Client: The target is a bacterial HEAT repeat domain-containing protein: MIRKYDIAGDRKKESPRILLRRRVRELLGSGDLEQVIREIGKIPPRKAISPLISVFYDSDPELRSKAISVFGRIAADLANEDMEAARVVMRRLMWMLNDESGGIGWGAPEAMAEAMACHPRLAEEYVRILLSYIREDGNFLEYEPLRRGALWGIGRLARVYPEMLIELDAARYIRPYLESDDPLSRSLSARALRMLGDKADY

The starting antibody Fv, numbered sequentially along its heavy (HC) and light (LC) chains, is: VH: QVQLVQSGAEVKKPGSSVKVSCKASGGIFKNRAMSWVRQAPGQGLEWMGGIIFFFDLTNYAQKFQGRVTITADESTSTAYMELSSLRSEDTAVYYCARDIRKGELKAFWGQGTLVTVSS VL: DIQMTQSPSSLSASVGDRVTITCRASQSVHGNLNWYQQKPGKAPKLLIYAAKNLDSGVPSRFSGSGSGTDFTLTISSLQPEDFATYYCQQSYDSRRTFGQGTKVEIK

Predicted complex (target, then binder):
């Protein structure tokens, strides 16, 4: 990883919080996902959450994707230590999705799904909430790029917990997106339905 | 068109509680967040807390944690803010405001409710 | 909670002047910054959302800029109806916060 040593400012004078954010971003860029998870896992989970969320706003899509994956593992670690603390984090992601002043809760639906994928108790408590984001009669995400994130997240959960989503009749709410004007929504919905169809007969 | 109509002015003694109502009409209540904001005489705006109606999910500013309770009643399209253990510095105009959402280009605010706390 | 600091706290300007108001956040709020206008005895009115976008019906003399921690509201040519107090508000964190306000007085 290449550091920008020509950036103005003296890192010695920065707050511990700023230094931690920079360290987490540097670790996310260092390569192998499992090594990054181990290194960030050395940070107390409660302290790693905010630095990871800040990377959801990065311009690099590969860095954003890696931050979301690492977030899921760290949120699950937090849930194992203190389930209520993990619920606070999930509620933070939900509040990010109610900032419609043109601010975008980038990565929030995907991060919810990753946390759920990594921790069954979180899945039990929050899967209906994630599904509500694609339901027109739910807390529908009007901003299509965020709704794509929710569709992706539902597909992620269909792979890990197909029976949970079948019990919720999730396919009913996914199917309309097969006819979406947005090609990405069509692809994401088709993938999610395939995961559910493979398991629905059993 | 969304309109937010608040309950009328109140005069309270220190140590008591106040509950301000905010009735929404002309729009979808359940799919939006609602905030409560206060303004002491001659002072700035202070966010107190909010609720996401669909999830019945609240969040409060740290300053008001433990004293404020925000609730909603979907059947009447009404949100409530209750502030307990009132002090003279709680004298303010209290506003309800619907959070801005993409696709809604207007923020909606109630008319304000004056709460006066005096001995 | 994220602290929002406005500068100046008040200013006086003539009709036609260019006015700038700054807002600084204690940590990055990315583009999640709103500007409100409030006239005496009235509820606040949204001017700018997402740092840069004018709300419906807001005159084009208003503009917003910035991202991260530093933001600016500009009135390119001050009008008599622009006498008001202006507030920034971050909506990045679930615990929203306002700046302390900037009172604009027209001479």

Consultant: Every structure and binding outcome here is predicted, not measured.

Client: Is binding preserved in the HC L57V + HC I100Y + LC H30Y variant?

Consultant: No, predicted binding falls sharply. Originally, HC L57 rests against target R91, M94 and W95, HC I100 forms a backbone hydrogen bond with target E100 and touches S101, and LC H30 meets target Y57. The variant cannot be placed reliably, so no single mutation can be blamed.

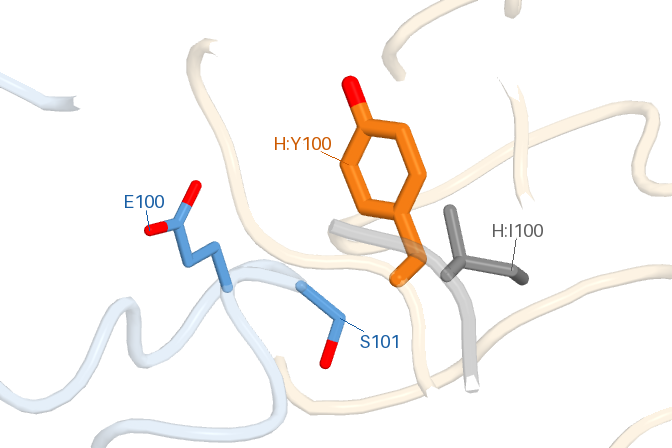
HC I100Y near target E100 and S101, with the old side chain gray, the new one orange and target residues blue. In every panel, a dashed line is a polar contact in that particular model; the discussion ignores those that don't recur across predictions.

Client: Does HC I100L alone weaken binding?

Consultant: No, predicted binding looks unaffected. In this CDR-H3 position, leucine loses the contact with target S101 but keeps the backbone hydrogen bond to E100, which needs no particular side chain. The starting design remains the incumbent.

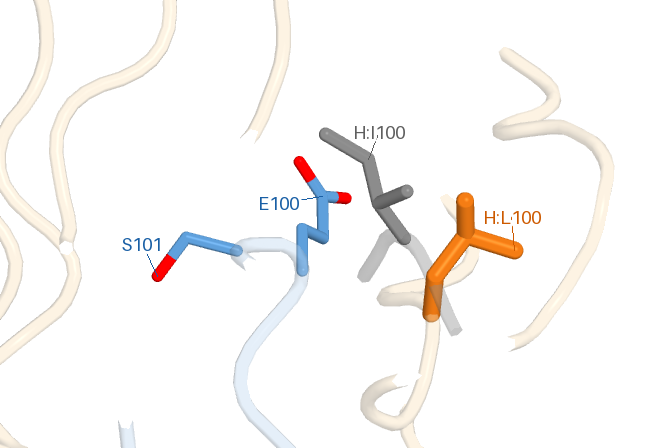
HC I100L beside target E100 and S101.

Client: What is the impact of LC N32K + LC A50L + LC S94W?

Consultant: Predicted binding strength decreases, and no dependable pose emerges. LC N32 normally hydrogen-bonds to the backbone of target G103 and I104, LC A50 pairs with the backbone of target S101 and touches G102, and LC S94 meets target W95. All the replacements are larger, so crowding is plausible, though their effects cannot be separated.

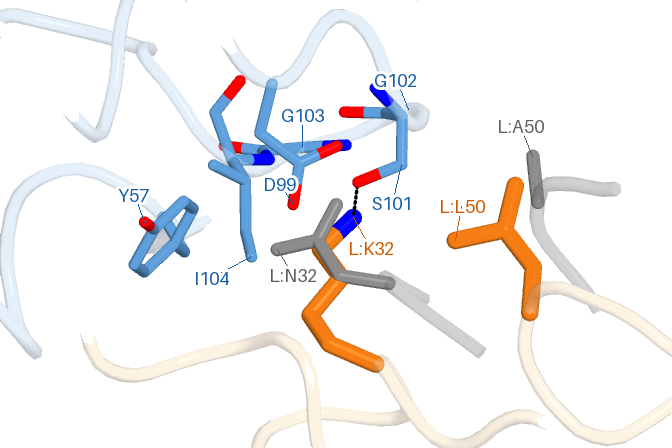
LC N32K + LC A50L by target Y57, D99 and S101 through I104.

Client: Does binding survive HC L57W?

Consultant: It is predicted to drop steeply, with the pose left uncertain. This CDR-H2 leucine lies against a target helix at R91, M94 and W95. Tryptophan is also hydrophobic, but its rigid double ring may not fit there.

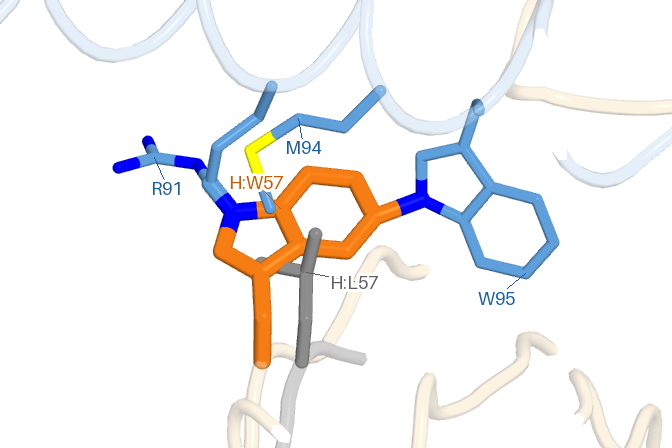
HC L57W against target R91, M94 and W95.

Client: Does HC F55W weaken binding?

Consultant: No, the prediction is about level, and the incumbent stays. In CDR-H2, phenylalanine contacts target M94, I129, Y133 and N139. Tryptophan trades Y133 for S132, which neighboring HC F54 stops touching. This largely hydrophobic patch seems to accept either ring.

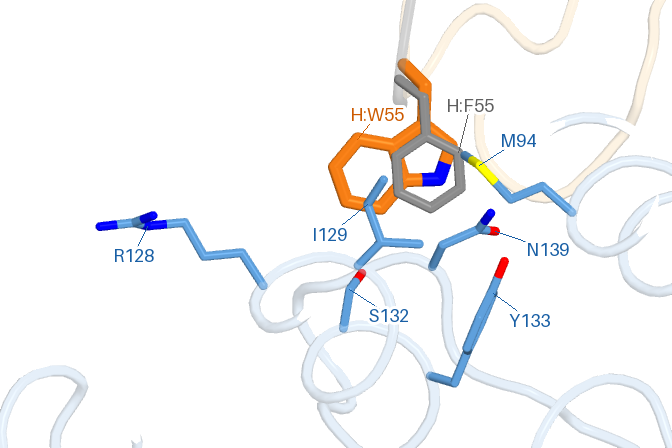
HC F55W among target M94, I129, S132, Y133 and N139.

Client: How does HC F54L affect binding strength?

Consultant: Predicted strength is essentially unchanged, so the mutation is not kept. Leucine retains phenylalanine's contacts with target G138 and N139 but loses S132, while HC I100 gains contact with target E100. Covering this target loop apparently does not require an aromatic ring.

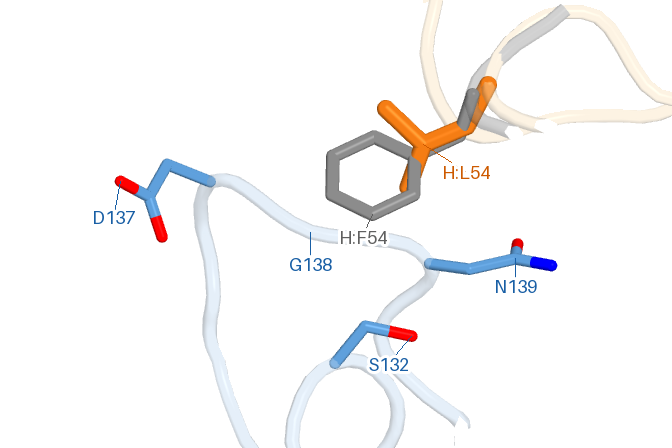
HC F54L near target S132, G138 and N139.

Client: Is binding preserved with HC G50L?

Consultant: No, it is greatly reduced in the prediction. This CDR-H2 glycine only grazes target W95, and with leucine the complex has no reliable arrangement. The apparent gap may be space that W95 or nearby binder residues need.

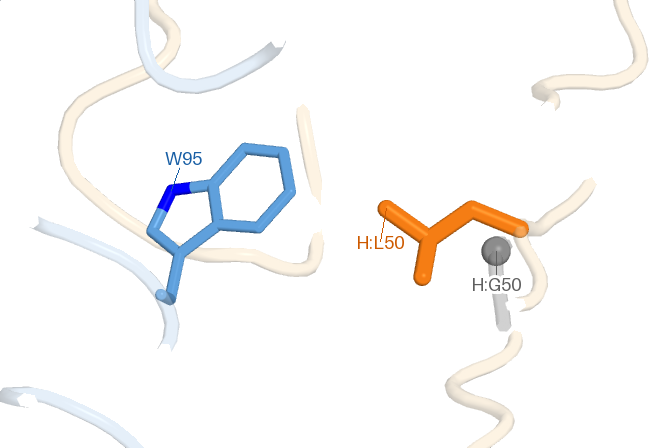
HC G50L next to target W95.

Client: Does HC F29L + HC G103S + LC D55A weaken binding?

Consultant: No, it strengthens predicted binding, and this variant becomes the incumbent. None of the original residues touches the target consistently. Afterward, HC S103 in CDR-H3 hydrogen-bonds to target E142, and HC N31 gains contact with target N139, while HC L29 and LC A55 still make no lasting contact. A hydroxyl suits a carboxylate, making serine a plausible contributor, but the credit belongs to the set.

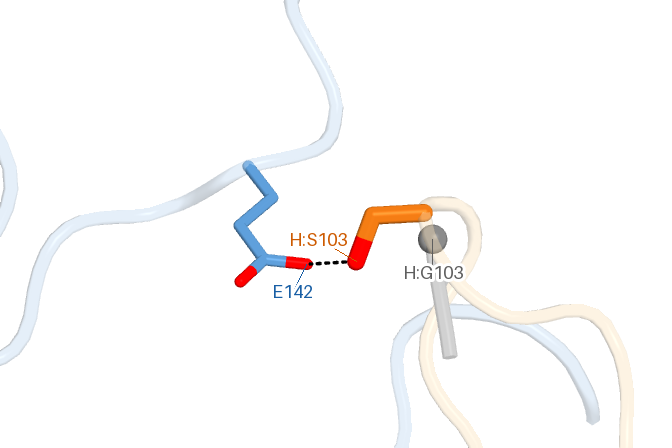
HC G103S beside target E142.

Client: What does LC Y92R do to binding strength?

Consultant: It causes a large predicted decrease. The CDR-L3 tyrosine lies against target Y57, whereas arginine yields no trustworthy pose. A flexible, charged side chain may be a poor substitute for that contact between aromatic residues.

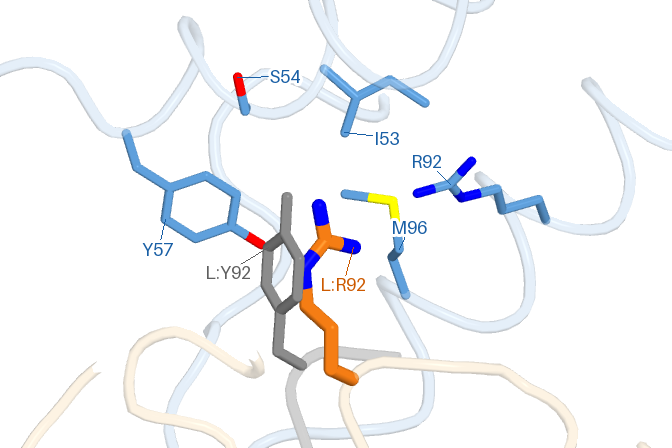
LC Y92R near target I53, S54, Y57 and R92.

Client: Does the HC I52V variant retain binding?

Consultant: Predicted binding is much weaker, although valine still touches target W95 and N98 from CDR-H2, as isoleucine does. Elsewhere, HC R101 loses a salt bridge with target E100, HC F54 leaves target S132, and LC Y49 leaves target S101. HC K102 and LC R96 gain contacts, but HC D99 approaches the like-charged target D99. Removing a methyl group may shift how the whole binder sits.

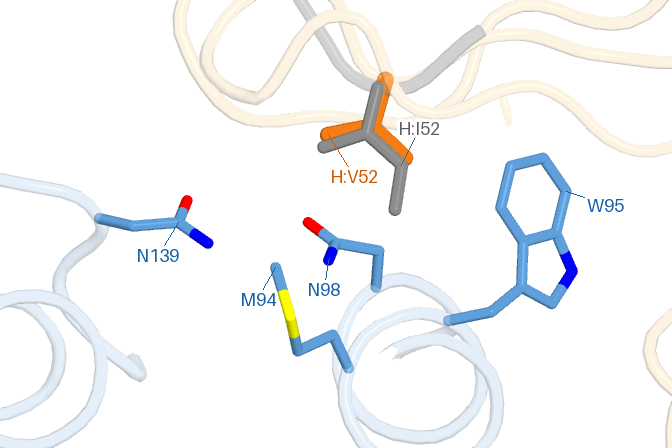
HC I52V by target M94, W95, N98 and N139.

Client: Does HC L57Y weaken binding?

Consultant: Yes, severely, according to the prediction. Leucine's fit against target R91, M94 and W95 gives way to an unresolved pose. Together with the tryptophan result, this suggests that the site disfavors bulky aromatics.

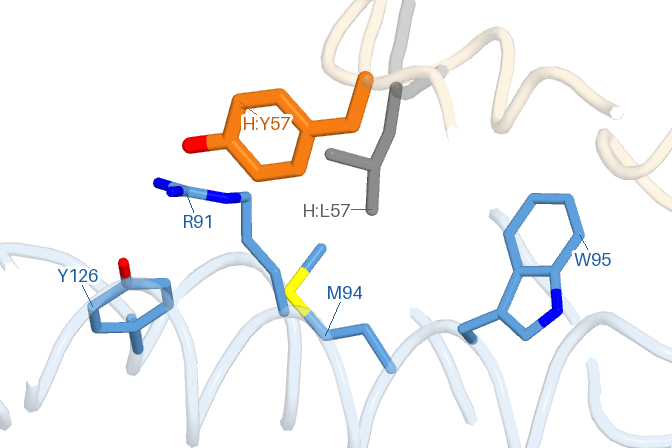
HC L57Y near target R91, M94, W95 and Y126.

Client: What is the impact of HC R32L?

Consultant: Predicted binding strength decreases. The CDR-H1 arginine forms a salt bridge with target E142, while leucine merely brushes target N98, and HC N31 loses its contact with target N139. Removing the positive partner of E142 is the likely cost.

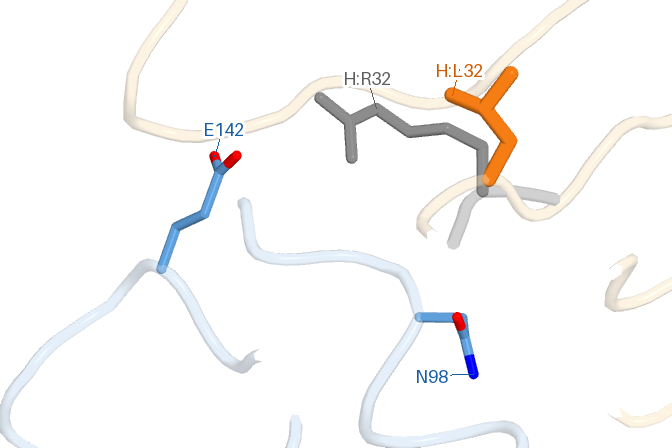
HC R32L with target N98 and E142.

Client: Is binding preserved in the HC I100F variant?

Consultant: Preserved and improved in the prediction, making this the new incumbent. In the preceding design, isoleucine touches only target S101. Phenylalanine lies against both E100 and S101 and hydrogen-bonds to the E100 backbone. Hydrogen bonds also appear from HC N31, the HC K102 backbone and LC N34 to target E142, E100 and S101, respectively. The broad ring may seat the target loop better, outweighing the loss of HC R101's salt bridge to target E100 and some LC N32 contacts.

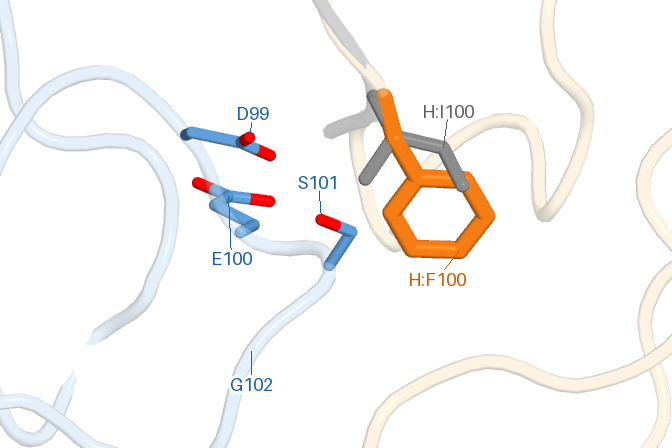
HC I100F against target D99, E100, S101 and G102.

Client: Does LC Y49P weaken binding?

Consultant: Yes, the predicted loss is large. This framework tyrosine rests on target S101, and proline makes no stable target contact. Other contacts rearrange, with HC N31 and HC D99 losing hydrogen bonds to target E142 and N98. Proline may also distort the backbone beside LC A50, which pairs with the target loop.

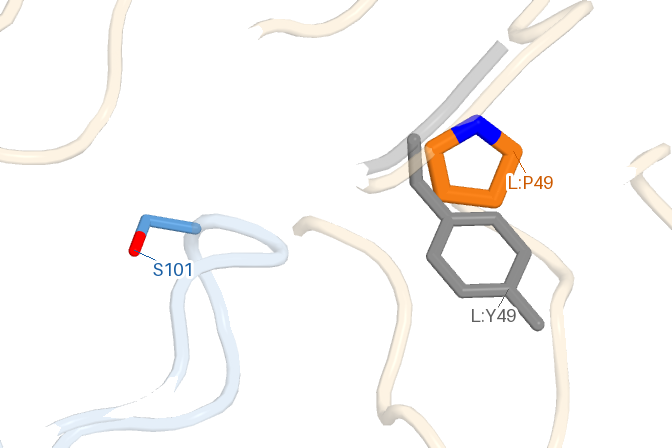
LC Y49P near target S101.

Client: How does HC K102R change binding strength?

Consultant: Predicted strength increases, and the variant takes over as incumbent. In CDR-H3, lysine makes a backbone hydrogen bond to target E100 and touches Y143. Arginine keeps both, adds hydrogen bonds to the backbone of target E100 and G102, and lies against E100 and I104. With the charge unchanged, the gain probably comes from its flat guanidinium group, which can donate hydrogen bonds in several directions.

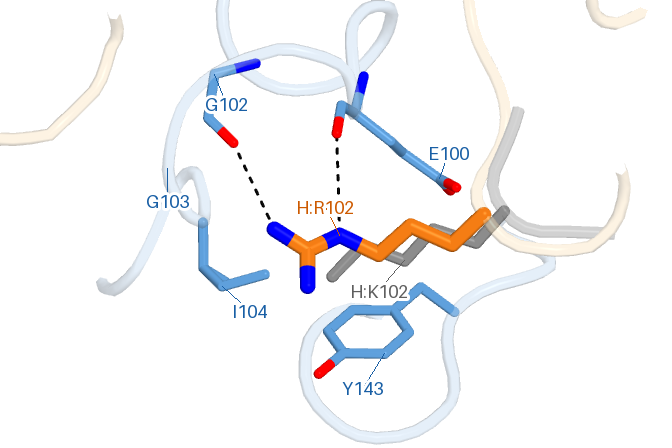
HC K102R among target E100, G102, I104 and Y143.

Client: Is binding preserved with HC F100L?

Consultant: No, predicted binding is reduced. Leucine still touches target S101 but loses phenylalanine's packing and backbone hydrogen bond with E100. HC N31 also loses its hydrogen bonds to target F140 and E142, and LC N34 its bond to target S101. New bonds elsewhere apparently do not compensate. Since leucine earlier only matches isoleucine, the ring seems to be what helps.

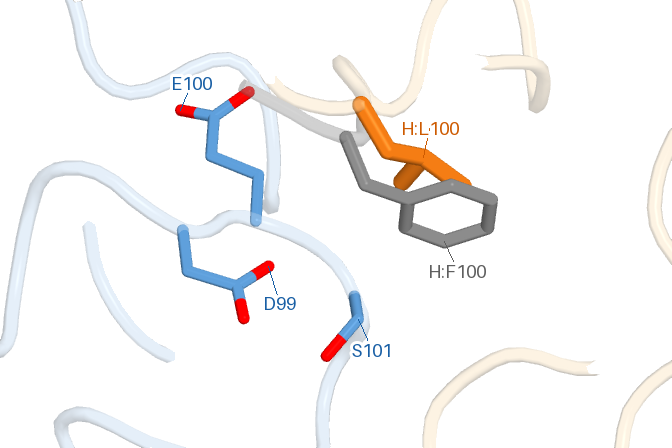
HC F100L beside target D99, E100 and S101.

Client: Which design is best overall?

Consultant: The incumbent carrying HC F29L + HC I100F + HC K102R + HC G103S + LC D55A. It is predicted to bind far better than the start, with a confidently modelled interface: VH: QVQLVQSGAEVKKPGSSVKVSCKASGGILKNRAMSWVRQAPGQGLEWMGGIIFFFDLTNYAQKFQGRVTITADESTSTAYMELSSLRSEDTAVYYCARDFRRSELKAFWGQGTLVTVSS VL: DIQMTQSPSSLSASVGDRVTITCRASQSVHGNLNWYQQKPGKAPKLLIYAAKNLASGVPSRFSGSGSGTDFTLTISSLQPEDFATYYCQQSYDSRRTFGQGTKVEIK

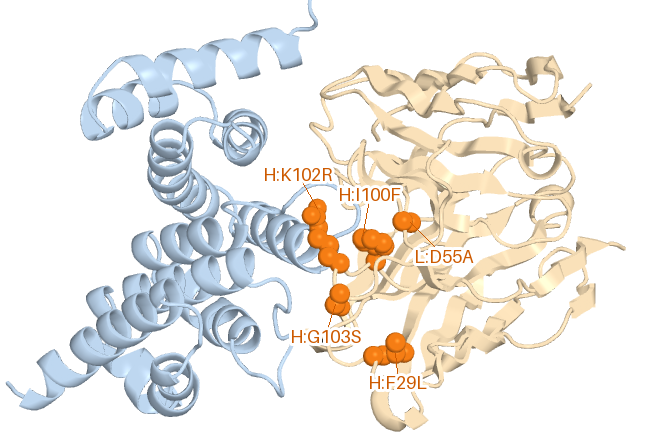
The final complex, with the target pale blue, the binder pale orange and side chains that differ from the start as orange spheres.

Client: What does this target want from a binder?

Consultant: The predictions favor a close grip on the target loop from D99 to I104. That means phenylalanine at HC 100, arginine at HC 102 and tyrosine at LC 49, with LC N32, N34 and A50 supplying hydrogen bonds. Target E142 favors positive or hydrogen-bonding partners, particularly HC R32, accompanied by HC N31, R101 and S103.

Around target M94 and W95, the predictions favor closely fitted aliphatic residues, HC I52 and L57, with glycine at HC 50. Target Y57 is best served by keeping LC Y92. There is more latitude at HC 54, which accepts phenylalanine or leucine, and HC 55, which accepts phenylalanine or tryptophan.

The changes they disfavor are bulky aromatics at HC 57, leucine at HC 50, trimming HC I52 to valine, a hydrophobic replacement for HC R32, arginine at LC 92 and proline at LC 49.